Engineer: The target is a bacterial toxin, with this sequence: MRELRLSRRAENDLSDIADYTIAEFGIEQTRTYRDQFKACFASLLDNPNLGRSADELAPGLRRIRQQAHVVFYLPSENAVLIVRVLHHGVDFERHL

The starting minibinder has this sequence: MLSDEEILRLARKYQSSSLGKEIVQAAFAYLLFNELANSGSELARGYLERYAERFERLVREAAQ

Predicted complex (target, then binder):
């Protein structure tokens, strides 16, 4: 069973989503958005190849779009490391 | 730690209060970091404890 791991930067990214992206949501939209992250992470643990290659940004990096954000991750035999969770409009090279 | 159902119930109850936006933000973080801490992340556990305390405090304030 693969483990889900998060980098410190990814945990900060998720904390920022809670503080800034959710600010105008009602609780039902908030529940939906959280459930989509949960499902995304579960899908990556089940099949780490679901995303697309992001080798142009860093060797071995992969990415998958989740609503307004892109999840950047590194798969390995025993884990999926979530590297960043960035809004799709940001300059990824400057944030990776 | 509150269950997902309890967090959602309380947030729905108080989302229209003067603290409603803050309560919903804290609920998202609580729900999300509860899931992430269950996967073994120690840093996520630190965030979980902070967001759980924040959520419960805001709910207590809204209930006054």
């Amino acid at each position: 069973m693969r483990e889900l791991r998060l980098s410190r930067r990814a945990e900060n990214d998720l904390s920022d989503i809670a503080d800034y992206t959710i600010a105008e949501f009602g609780i039902e939209q908030t529940r939906t958005y959280r459930d989509q992250f949960k499902a995304c992470f579960a899908s990556l643990l089940d099949n780490p190849n679901l995303g697309r290659s992001a080798d142009e940004l860093a060797p071995g990096l992969r990415r998958i779009r989740q609503q307004a954000h892109v999840v950047f991750y590194l798969p390995s035999e025993n884990a999926v490391l979530i590297v960043r969770v960035l809004h799709h409009g940001v300059d990824f090279e400057r944030h990776l | 730690m509150l269950s997902d159902e309890e967090i959602l119930r309380l947030a729905r109850k108080y989302q229209s209060s003067s603290l409603g936006k803050e309560i919903v933000q804290a609920a998202f973080a609580y729900l999300l970091f509860n899931e992430l801490a269950n996967s073994g992340s120690e840093l996520a556990r630190g965030y979980l404890e902070r967001y759980a305390e924040r959520f419960e405090r805001l709910v207590r304030e809204a209930a006054q």

All structures and outcomes discussed here are a model's predictions, plausible but untested by experiment.

What does Q25H+Y51N do to the binder?

Analyst: It makes binding far less likely, by the model. Binder Q25 hydrogen-bonds to the backbone of target D19 and rests against I22 and A23, while binder Y51 hydrogen-bonds to target S15 and D19. The variant cannot be placed reliably. The replacements may lack the reach or geometry for those bonds, and the start remains the working design.

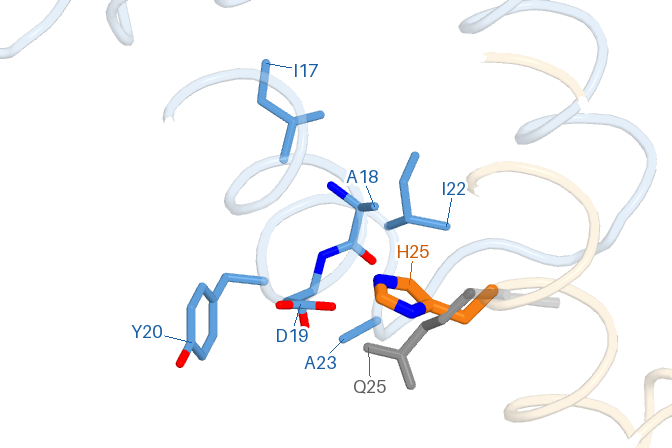
Q25H is overlaid on the earlier pose near target D19, I22 and A23, with the old side chain gray, the new one orange and target residues blue. Throughout, dashed lines are the polar contacts of just the one model drawn; the text counts only contacts that most of the models share.

Engineer: How does L8K+A44V compare?

Analyst: It is far inferior by the score, with no dependable docking. Binder L8 lies against target I27 and R31, and the backbone of binder A44 hydrogen-bonds to target E11. Lysine could be repelled by the arginine, or valine could crowd the hydrogen bond, but this round cannot separate the two.

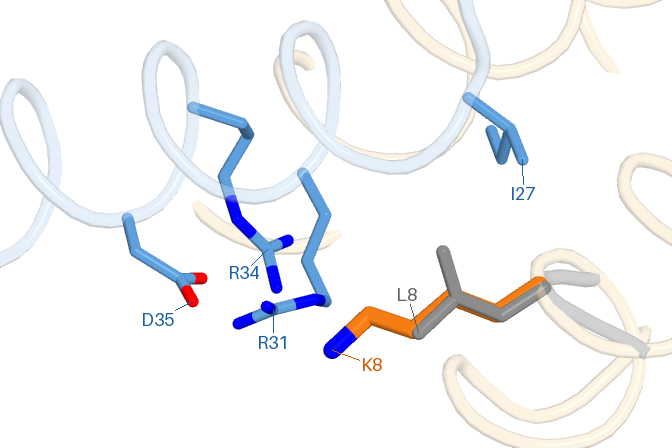
L8K is overlaid on the earlier pose beside target I27 and R31.

Engineer: What about V24G?

Analyst: A much weaker binder is expected. V24, in the binder's second helix, contacts target I27 and T30, and with glycine the binder's placement becomes uncertain. In this arrangement the valine probably provides useful nonpolar contact, and glycine also tends to loosen helices.

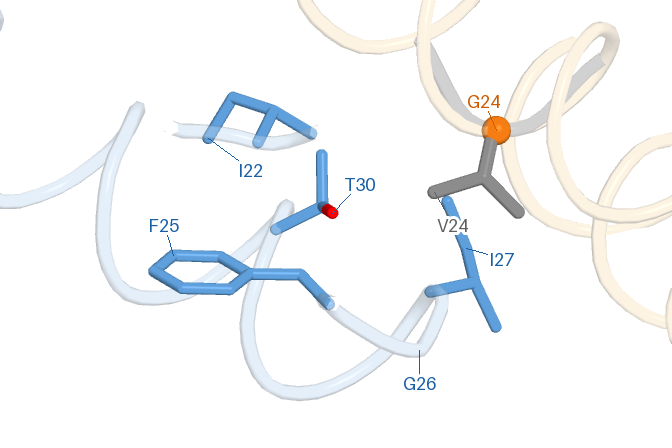
V24G is shown on the earlier pose with target I22, I27 and T30.

Engineer: And E35A+L43S?

Analyst: The modelled interface improves, so this becomes the working design. Binder position 35 gives up its salt bridge to target K38 but still touches it. At binder position 43, serine hydrogen-bonds to target E11, where leucine only leaned against it. A hydroxyl plausibly suits that acidic neighbor better, though neither substitution is tested alone.

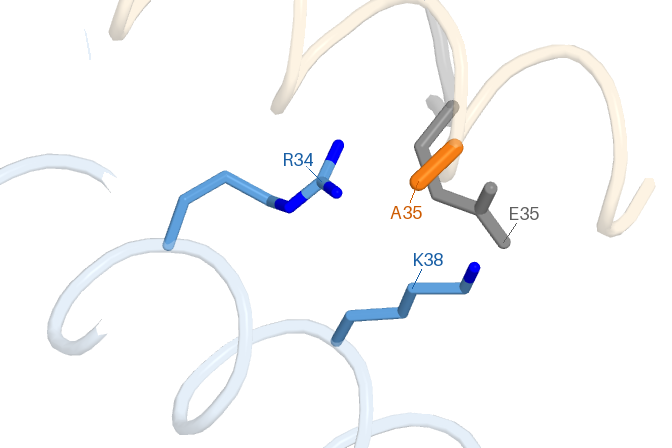
E35A appears beside target R34 and K38.

Engineer: What comes of F33N+Y47N?

Analyst: By the score, it is greatly inferior to the working design. Binder F33 only grazes target E11, L14 and S15, and binder Y47 rests on target E11. With two small polar groups replacing those rings, the model finds no trustworthy arrangement, perhaps because too much nonpolar bulk is gone.

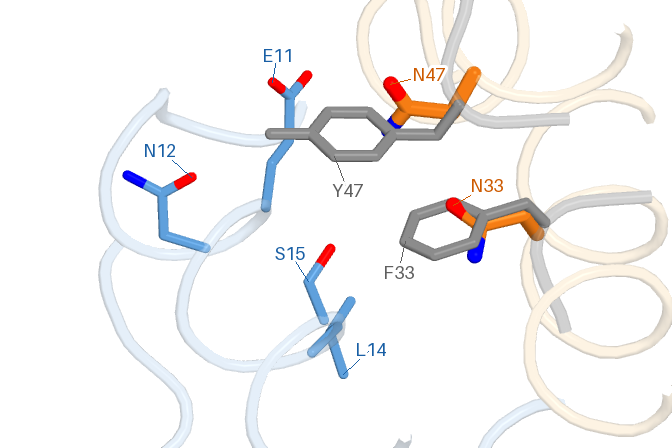
F33N and Y47N are overlaid on the earlier pose near target E11, N12, L14 and S15.

Engineer: How does K21R+S43T fare?

Analyst: The pair is expected to hurt. Binder R21 makes a salt bridge to target D19, where lysine merely brushed target A23. Binder T43 trades serine's bond to target E11 for contact with target E3 and a bond to the L4 backbone. The binder also shifts, and its Q15 loses a backbone hydrogen bond and contact with target I27, which may offset the gains.

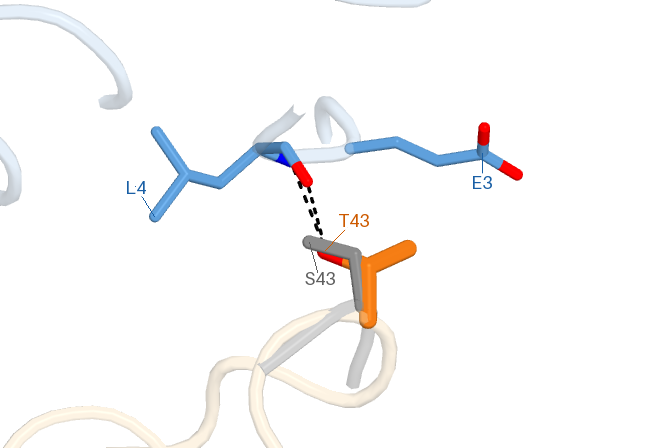
S43T is shown near target E3 and L4, with the old binder laid onto the new pose.

Engineer: What does F33T do?

Analyst: The modelled interface deteriorates sharply, leaving no reliable placement. The light contacts of binder F33 with target E11, L14 and S15 do not explain so large an effect. The ring may support the binder's own fold, which would also fit the round containing F33N.

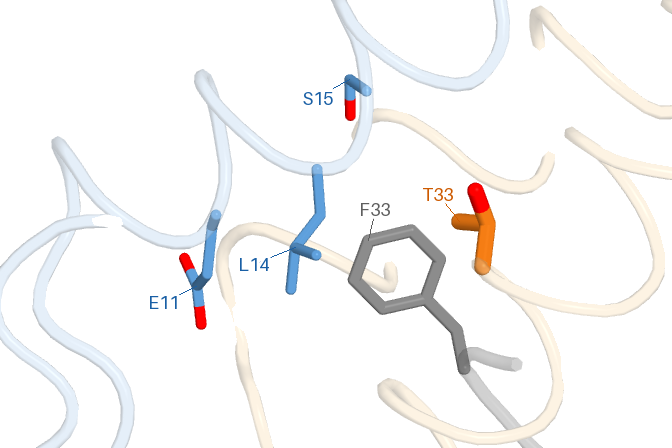
F33T appears with target E11, L14 and S15.

Engineer: And R12A?

Analyst: That variant is less likely to bind, by the model. Binder R12 lies along target I27 and forms a salt bridge with target E28, whereas alanine hardly reaches I27. Those contacts seem worth the cost of holding an arginine near the positive target R31.

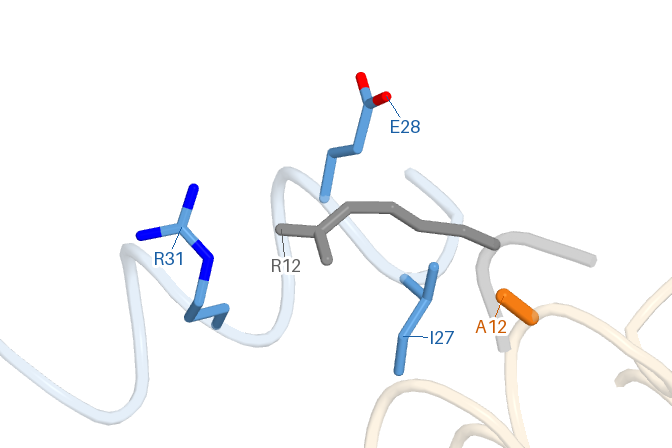
R12A is drawn beside target I27, E28 and R31.

Engineer: What happens with A29H?

Analyst: It is expected to be a much stronger binder and becomes the working design. Binder A29 scarcely reached target A18. Histidine fits against target E11 and L14, hydrogen-bonding to the E11 backbone and to S15. Its polar ring apparently fills an underused space while satisfying polar groups nearby.

The binder shifts too. Its V24, Q25 and F28 gain contacts with target I22, S15 and L14, respectively, while its L8 and A11 leave target I27.

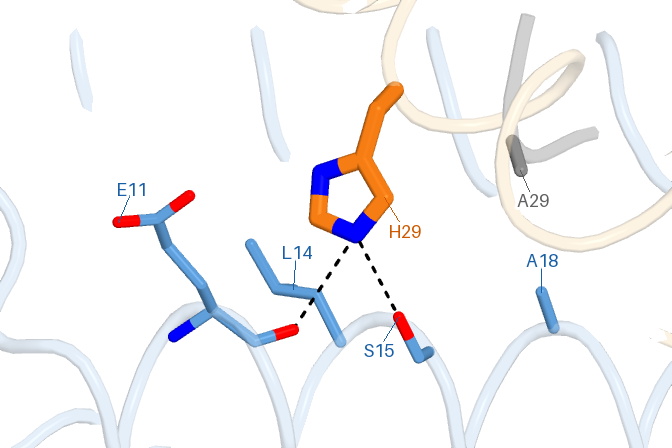
A29H is shown among target E11, L14, S15 and A18.

Engineer: Where does K21L+F28Q stand?

Analyst: It is far inferior by the score. Binder F28 spans target L14, A18, T30, Y33 and R34, and glutamine keeps only A18. Binder L21 still touches target D19 but loses the salt bridge that lysine makes in this pose. Uncovering the broad patch under the ring is a likely cause, though the lost charge pair may contribute.

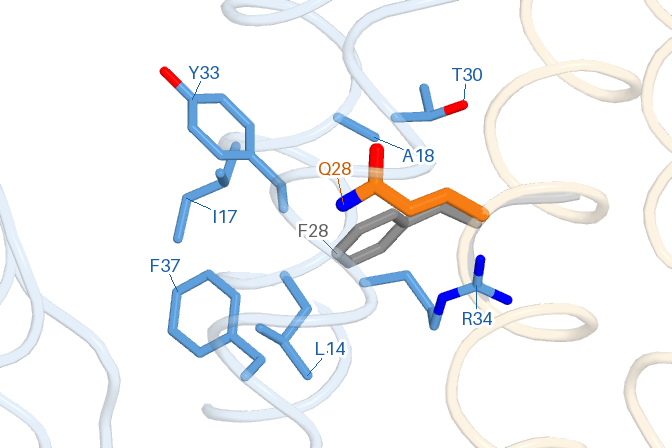
F28Q appears with target L14, A18, T30, Y33 and R34.

Engineer: What about V24G+S41I?

Analyst: Together they are expected to help, and both enter the working design. In the binder's loop, S41 only skimmed target M1, L4 and L45, while isoleucine settles against the nonpolar A42 and L45. Binder G24 keeps just faint contact with target A18 and I22.

V24G alone was very damaging earlier, but valine has since moved from target I27 and T30 to I22. It may be more dispensable there, or isoleucine may compensate for it. Nothing shows that glycine itself helps.

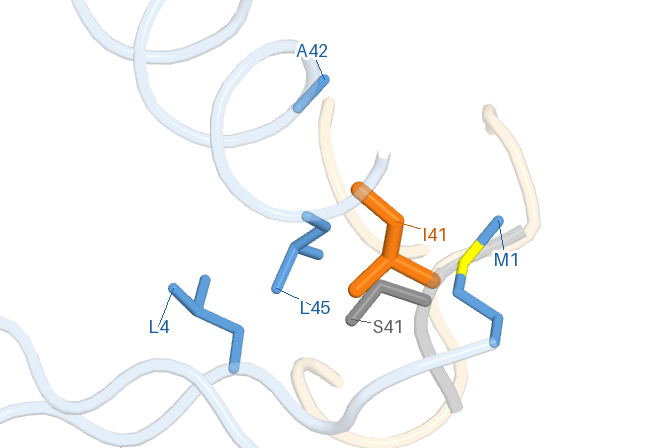
S41I is drawn near target M1, L4, A42 and L45.

Engineer: How does D4E+R12E turn out?

Analyst: It is about level by the score, so the working design stays. Binder E4 forms salt bridges with target R31 and R34, where aspartate reached only R34. Binder E12 keeps contact with target I27 but loses the bridge to E28, and binder L31 and L32 lose contact with target R34. Gains and losses plausibly cancel.

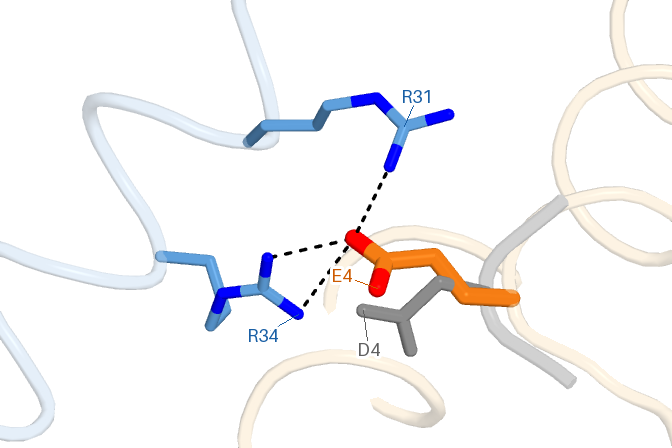
D4E is shown beside target R31 and R34.

Engineer: And F28V+Y47D?

Analyst: Binding becomes far less likely, by the model. The pose moves, and binder V28 meets target I22, I27 and T30 instead of the ring's broad patch. Binder Y47 lay against target L6 and E11 and bonded to the L6 backbone. Aspartate there pairs with target R8 but sits near the like-charged E11. Both lost bulk and repulsion could matter.

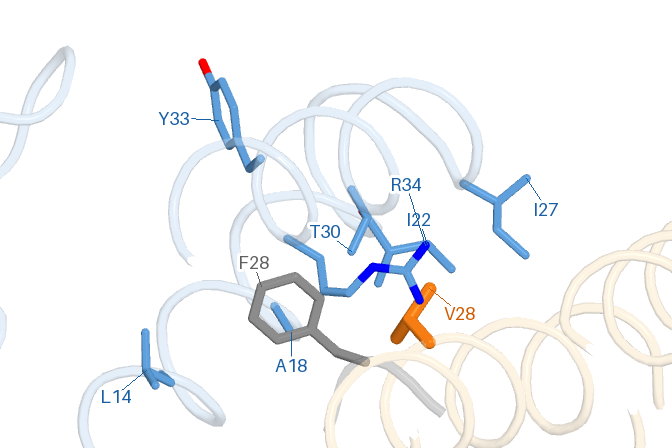
F28V appears among target L14, A18, I22, I27, T30, Y33 and R34.

Engineer: What is the effect of R12K+H29W?

Analyst: A weaker binder is expected. Binder K12 preserves the contacts with target I27 and E28. Binder W29 retains target E11, L14 and the S15 hydrogen bond, and adds L6, but loses the bond to the E11 backbone. Binder F28 also leaves target L14 and T30, and binder L36 leaves target L4, suggesting that the larger ring disturbs the surrounding fit.

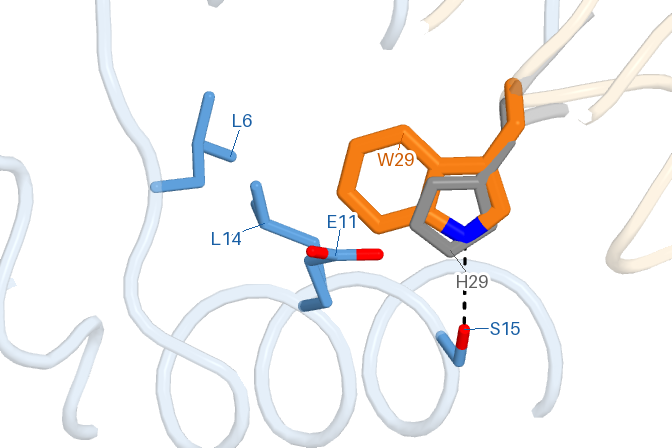
H29W is drawn with target L6, E11, L14 and S15.

Engineer: How about F28A+Y47M?

Analyst: The modelled interface deteriorates greatly. In a shifted pose, binder A28 reaches only target I22 and T30. Binder M47 touches target E11 but loses both the contact and the backbone bond with target L6. No charge is introduced here, so losing the aromatic side chains seems costly in itself, though their shares are unknown.

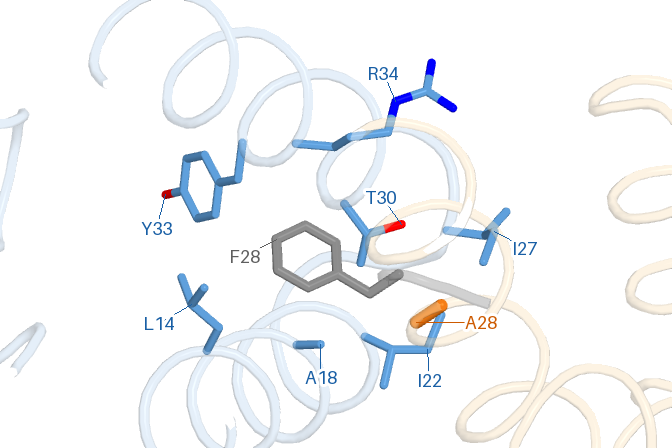
F28A is shown among target L14, A18, I22, T30, Y33 and R34.

Engineer: What does G24F+L32Y give?

Analyst: It is expected to hurt badly. Binder G24 sits lightly by target A18 and I22, and binder L32 nestles against target R34, F37 and K38. Larger rings might overcrowd either site, but the variant's position is too uncertain to confirm that.

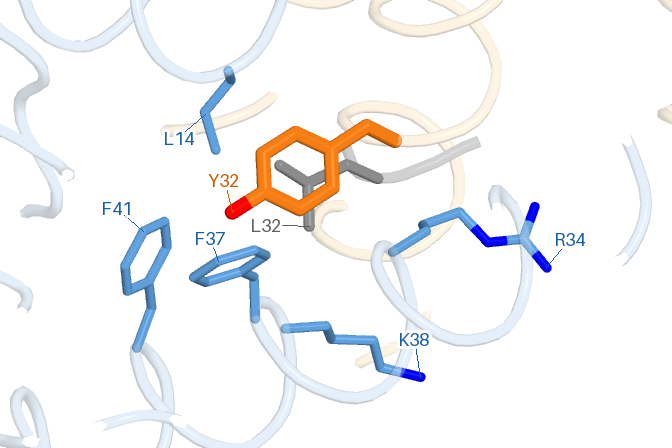
L32Y appears near target R34, F37, K38 and F41.

Engineer: Which design comes out best overall?

Analyst: The working design with V24G+A29H+E35A+S41I+L43S is far superior to the start by the score, and its interface is confidently predicted.

Its sequence is: MLSDEEILRLARKYQSSSLGKEIGQAAFHYLLFNALANSGIESARGYLERYAERFERLVREAAQ

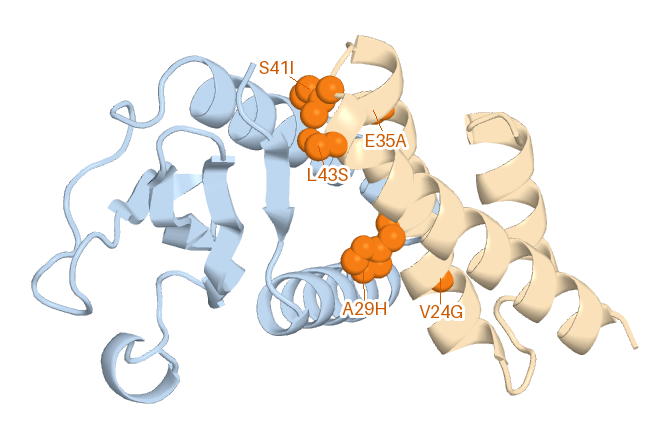
The whole final complex shows the target in pale blue and the binder in pale orange, with side chains that differ from the start as orange spheres.

Engineer: What does this target want from a binder?

Analyst: The predictions favor an interface centered on the binder's second helix. Binder F28 supplies a broad ring over target L14, A18, T30, Y33 and R34. Binder H29, the clearest single gain, adds a compact ring that hydrogen-bonds to target S15 and the E11 backbone. Aliphatic side chains at binder positions 32, 36 and 41 cover target F37, K38, F41, A42 and L45.

Around that center, the favored design bonds its S43 and Y47 to the backbone of target L4 and L6, and its Q25 to target D19. Charges are complementary, with binder D4 and E5 facing target R34 and R31, and binder R12 facing target E28.

The predictions argue against shrinking binder F33, despite its modest contacts, or trimming R12 to alanine. Paired substitutions also caution against removing the rings at binder positions 28 and 47, or placing larger rings at 24, 29 and 32. Glycine at 24 is tolerated only in the later setting that includes H29 and I41, so it should not be assumed to suit another pose.